# Side-chain swaps in a minibinder against a Helotiales protein

The target is the hydrophobic surface binding protein from Helotiales.

Target sequence: MVAIKNIFCFITAVTAATIYQRTPATILTDITTIDTNVNALTKAVDNYNGGFFDLLTVSSAESTLETSIKNAATDTANTSPLSSADSTNILNAINHLIPDIQQALDALVAKKTTFANAGVASTVEGDLANLKKETDTFGKNLLAISSSDVEPKLSATLSTIDNDFTNAEAAF

Starting binder sequence: SNALIRALRNDLYSIRDDEGLTEEEVEYIISESERAVDEIEKEDDDDDDDGDRFFRILKKVEEIVERLIKEFKERKAQ

All structures and binding effects described here are predicted by computer rather than measured in a laboratory.

## 1. Binder position 58

The first mutant changes leucine 58 to valine. In the starting design, our initial reference, this helix 3 leucine rests against the target's Phe52, Leu55 and Leu56.

The swap is predicted to reduce affinity, so it is dropped. The mutant cannot be placed reliably on the target. Valine is shorter and less suited to a helix, and probably cannot fill the same hydrophobic space.

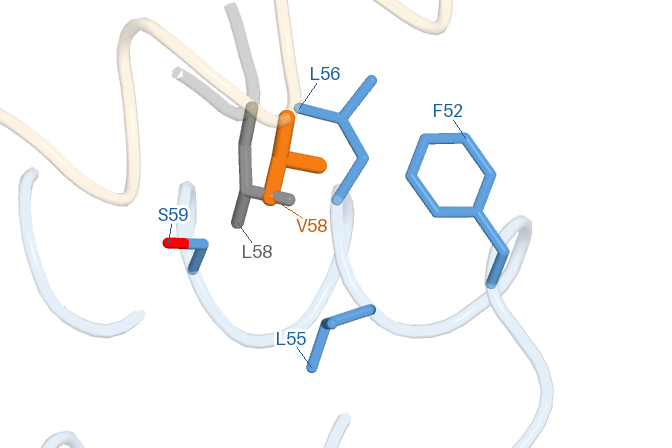
Leucine 58 to valine, with the old side chain gray, the new one orange, and target Phe52, Leu55, Leu56 and Ser59 blue. Each close-up shows one of several predicted models, with close polar atoms joined by dashes; the text goes by what most predictions agree on, which may be fewer bonds.

## 2. Binder positions 4, 11 and 65

This mutant combines leucine 4 to threonine, aspartate 11 to glutamate and valine 65 to aspartate. Leu4 touches target Phe52, and Val65 touches target Phe53. Asp11, in helix 1, meets target Gly51 and Phe53 and hydrogen-bonds to the backbone of both phenylalanines.

Against the reference, the mutant loses heavily on predicted affinity and is discarded. No dependable binding arrangement emerges. Polar groups beside aromatic rings could be responsible, as could a longer acid that misses the backbone.

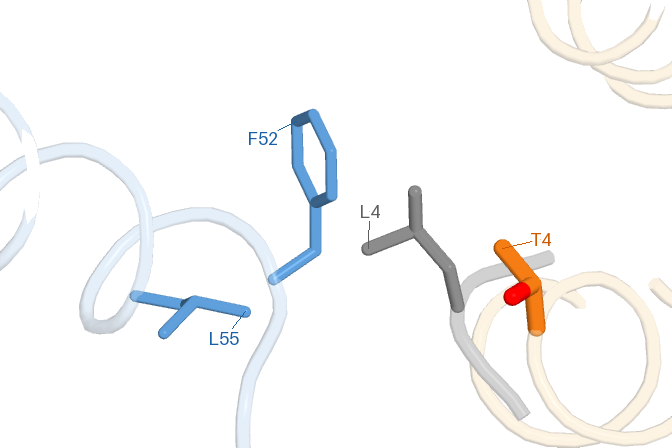
Leucine 4 to threonine near target Phe52 and Leu55, with the mutant overlaid on the reference pose.

## 3. Binder positions 3, 11 and 61

The swaps are alanine 3 to histidine, aspartate 11 to tyrosine and valine 61 to isoleucine. Ala3 grazes target Ala118 and Gly119, Asp11 supplies the backbone hydrogen bonds, and Val61 leans on target Phe52.

Edited this way, the binder is expected to bind less strongly, so the reference stands. The binder shifts: His3 meets target Gly119, while Tyr11 and Ile61 each touch target Phe52 and Phe53. Binder Glu62 also reaches target Phe53, but binder Phe54 leaves target Leu55. The hydrogen bonds from position 11 disappear, a loss the added packing may not repay.

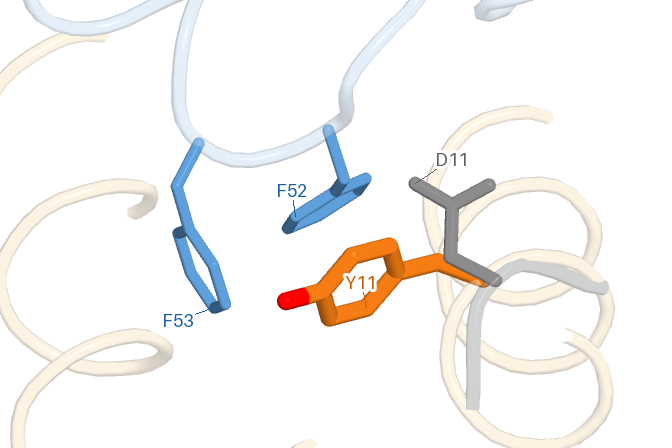
Aspartate 11 to tyrosine beside target Phe52 and Phe53, with the old binder overlaid on the new pose.

## 4. Binder position 62

Consider glutamate 62 to glutamine, at a helix 3 position that lies against target Leu56.

Predicted affinity is neither clearly raised nor lowered, and the reference keeps its glutamate. Gln62 touches the same leucine. The contact probably depends on the carbon stem these side chains share more than on charge.

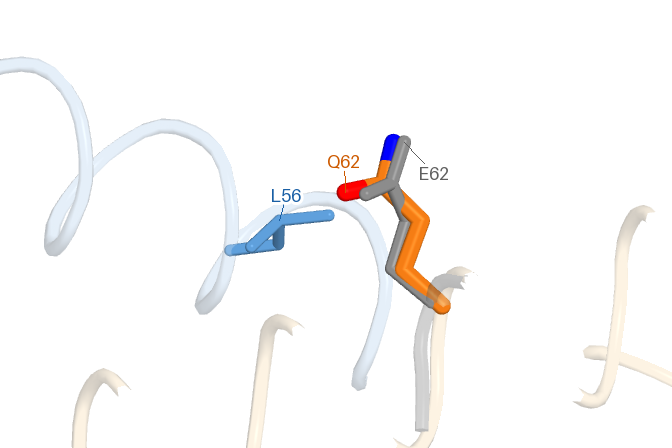
Glutamate 62 to glutamine beside target Leu56.

## 5. Binder position 7

Here the swap is alanine 7 to lysine. The alanine's methyl group, on helix 1, sits against target Phe52.

The prediction marks this swap as strongly affinity-reducing, and it is set aside. Its new contacts are too uncertain to describe. The likely problem is a long, charged side chain in a snug space beside an aromatic ring.

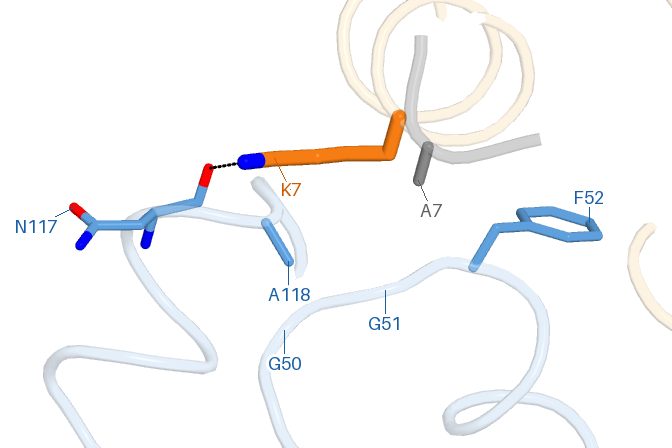
Alanine 7 to lysine among target Gly50, Gly51, Phe52, Asn117 and Ala118.

## 6. Binder positions 11, 12 and 55

This mutant carries aspartate 11 to glutamate, leucine 12 to phenylalanine and phenylalanine 55 to isoleucine. Asp11 bonds to the target backbone, Leu12 brushes target Phe53, and Phe55 covers target Ser59, Ser60 and Ser63.

It falls far behind the reference in computed affinity and is not kept. No trustworthy complex is found. Glu11 recurs from mutant 2, hinting that the acid's length matters, although neither mutant isolates it.

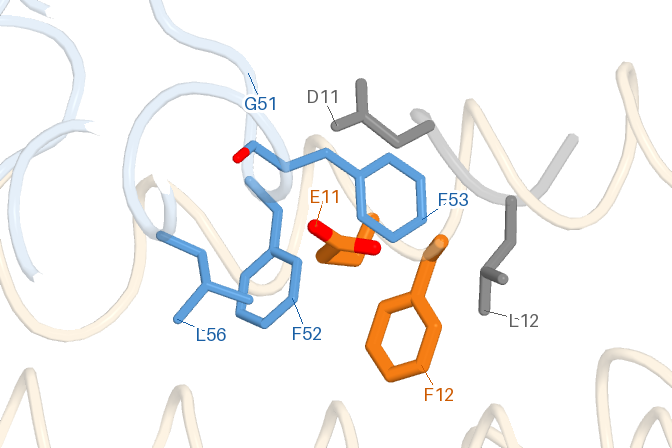
Aspartate 11 to glutamate and leucine 12 to phenylalanine, overlaid on the reference pose near target Gly51, Phe52, Phe53 and Leu56.

## 7. Binder positions 51, 55 and 61

Helix 3 receives glycine 51 to arginine, phenylalanine 55 to isoleucine and valine 61 to lysine. The glycine just reaches target Asp127, Phe55 lies across the target serines, and Val61 contacts target Phe52.

With these swaps, the binder is predicted to hold the target less tightly, and the reference is unchanged. Its placement is uncertain. Arginine could in principle pair with target Asp127, but its bulk, the branched Ile55 or the charged Lys61 may cost more.

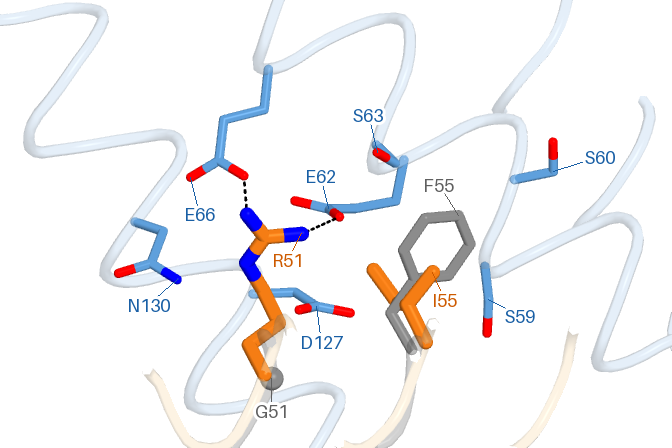
Glycine 51 to arginine and phenylalanine 55 to isoleucine, with target residues including Ser59, Glu62, Ser63 and Asp127.

## 8. Binder positions 8, 49 and 54

Take leucine 8 to isoleucine, aspartate 49 to valine and phenylalanine 54 to glutamate. Leu8 meets target Phe52, the loop residue Asp49 skims target Asn130, and Phe54 nestles against target Leu55, Val120 and Thr123.

Relative to the reference, modelled affinity is sharply lowered, so none is adopted. No convincing docked structure results. Charge facing a largely nonpolar patch makes Glu54 a plausible culprit, though the other swaps may contribute.

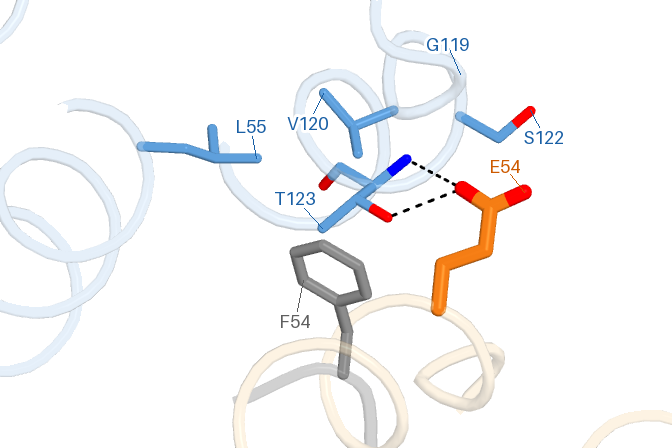
Phenylalanine 54 to glutamate, with target residues including Leu55, Val120 and Thr123.

## 9. Binder positions 51, 58 and 65

The swaps are glycine 51 to lysine, leucine 58 to phenylalanine and valine 65 to isoleucine. The glycine lightly contacts target Asp127, Leu58 sits among target Phe52, Leu55 and Leu56, and Val65 meets target Phe53.

The combination is predicted to be strongly affinity-reducing and is dropped. The bound geometry is unresolved. Every swap adds bulk, so crowding is a reasonable guess. Together with mutant 1, this suggests that position 58 suits leucine's particular shape.

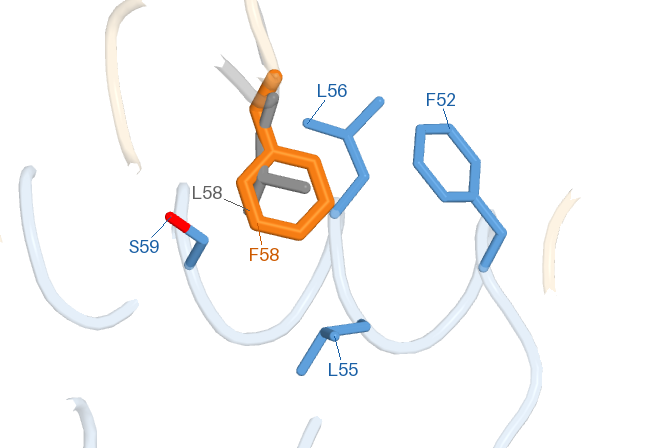
Leucine 58 to phenylalanine beside target Phe52, Leu55, Leu56 and Ser59.

## 10. Binder positions 12, 49 and 55

This mutant joins leucine 12 to phenylalanine, aspartate 49 to arginine and phenylalanine 55 to serine. Leu12 and Asp49 make glancing contact with target Phe53 and Asn130 respectively, while Phe55 spans the target serines.

It loses to the reference by a wide margin in predicted affinity and is discarded. Without a reliable complex, the cause stays open. Ser55 may cover too little surface, or Phe12, also present in mutant 6, may crowd its neighbours.

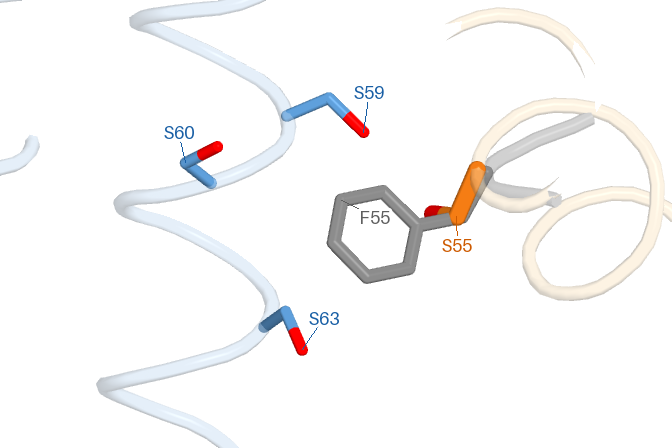
Phenylalanine 55 to serine, overlaid on the reference pose by target Ser59, Ser60 and Ser63.

## 11. Binder position 3

The swap is alanine 3 to glutamate, near the start of helix 1, where the alanine grazes target Ala118 and Gly119.

So edited, the binder is expected to bind about as strongly, and the reference retains Ala3. Glu3 makes fuller contact with both target residues. This position probably lies at the exposed rim, where extra contact earns little.

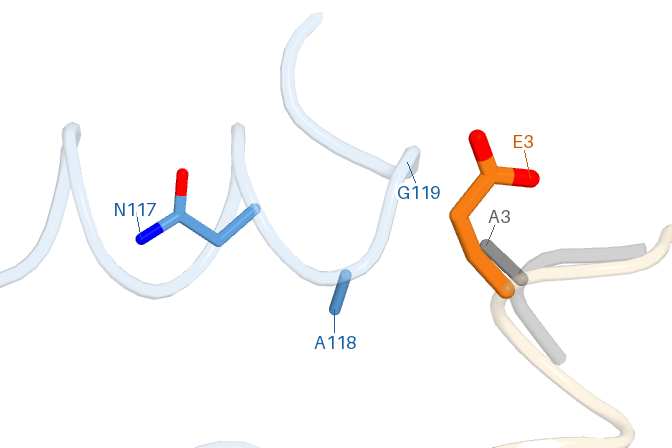
Alanine 3 to glutamate near target Asn117, Ala118 and Gly119.

## 12. Binder position 55

Consider phenylalanine 55 to leucine, replacing the ring that lies over target Ser59, Ser60 and Ser63.

Predicted affinity is raised, and this mutant becomes the reference. Binder Leu55 rests only on target Ser59, so the contacts do not explain the gain. Leucine may fit this surface more easily than a rigid ring, and it favors helices more than the isoleucine and serine tried earlier alongside other swaps.

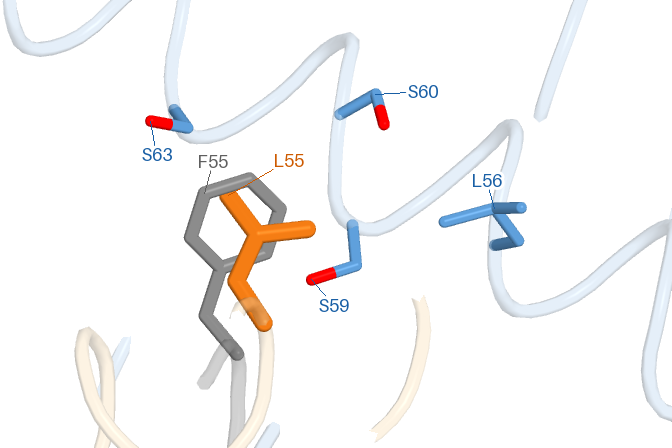
Phenylalanine 55 to leucine beside target Leu56, Ser59, Ser60 and Ser63.

## 13. Binder positions 42, 48 and 61

The swaps are lysine 42 to arginine, aspartate 48 to methionine and valine 61 to glycine. Lys42 in helix 2 and Asp48 in a loop have no lasting contact with the target, while Val61 touches target Phe52.

Against the reference, this mutant wins on predicted affinity, and all three swaps carry forward. Arg42 and Met48 remain off the interface, and Gly61 only brushes target Phe52. However, binder Leu8 and Glu62 now reach target Phe53. Removing the valine may let the surfaces settle together differently, though the other swaps could also matter.

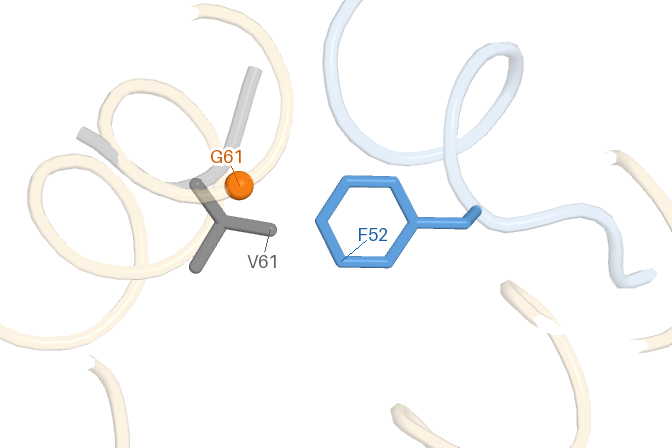
Valine 61 to glycine beside target Phe52.

## 14. Binder positions 6, 8 and 58

This mutant has arginine 6 to asparagine, leucine 8 to methionine and leucine 58 to proline. Arg6 skims target Asn117, Leu8 touches target Phe52 and Phe53, and Leu58 meets target Phe52, Leu55 and Leu56.

With these changes, the binder is predicted to bind far less strongly, so the reference stands. No credible binding mode appears. Proline is the leading suspect, since it removes a well-packed leucine and tends to break helices, but its effect is not isolated.

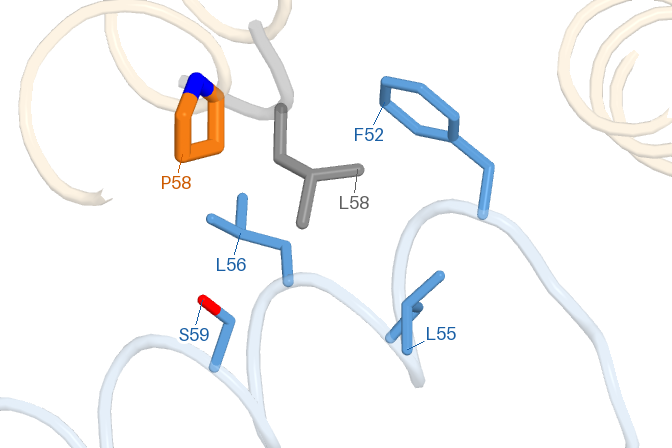
Leucine 58 to proline, overlaid on the reference pose by target Phe52, Leu55, Leu56 and Ser59.

## 15. Binder positions 2, 51 and 54

Take asparagine 2 to proline, glycine 51 to serine and phenylalanine 54 to leucine. Asn2 makes no persistent target contact, the glycine grazes target Thr123 and Asp127, and Phe54 lies against target Leu55, Val120 and Thr123.

Computed affinity is greatly raised, making this the new reference. Ser51 hydrogen-bonds to target Glu62 and Asp127, Leu54 keeps target Val120 and Thr123, and binder Asp50 gains contact with that threonine. Pro2 stays off the interface. A small hydroxyl plausibly fits these acids better than arginine or lysine would, although the gain belongs to the three swaps together.

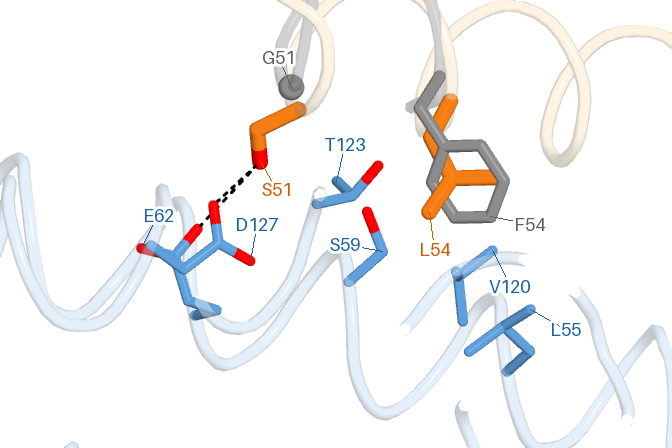
Phenylalanine 54 to leucine and glycine 51 to serine, with target residues including Glu62, Val120, Thr123 and Asp127.

## What this target wants from a binder

Mutant 15, which inherits the swaps of mutants 12 and 13, is the best design overall and is predicted to bind far more strongly than the starting binder.

Final binder sequence: SPALIRALRNDLYSIRDDEGLTEEEVEYIISESERAVDEIEREDDDDMDDSDRLLRILKKGEEIVERLIKEFKERKAQ

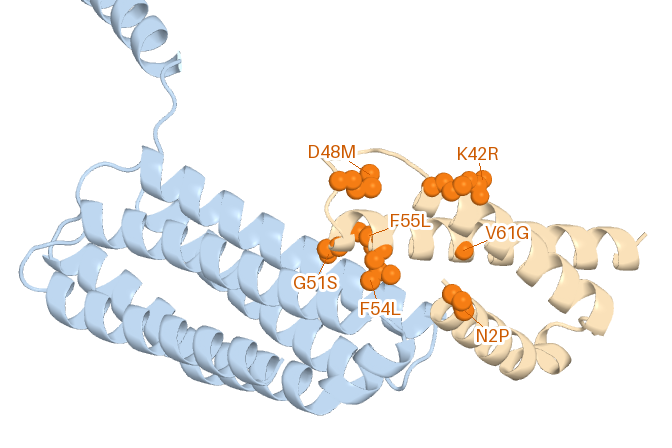
The whole final complex, with the target pale blue, the binder pale orange and side chains that differ from the start as orange spheres.

The predictions favor a close hydrophobic fit around target Phe52, Phe53, Leu55 and Leu56. The binder provides it with Leu4, a small Ala7, Leu8, Leu58 and Val65, helped by position 62, where glutamate and glutamine serve about equally. Binder position 61 can do without a side chain.

They also favor short polar side chains at two binder sites: Asp11 for the backbone of target Phe52 and Phe53, and Ser51 for target Glu62 and Asp127. Leucine suits binder position 54, facing target Val120 and Thr123, and position 55, facing target Ser59 and Ser60 in the final model. Among these four preferences, only the one at position 55 rests on a single swap.

The clearest things to avoid in the binder are lysine at 7 and valine at 58. Combined swaps also argue, less firmly, against larger residues at 11, long basic residues at 51, charge at 54 or 65, and phenylalanine or proline at 58.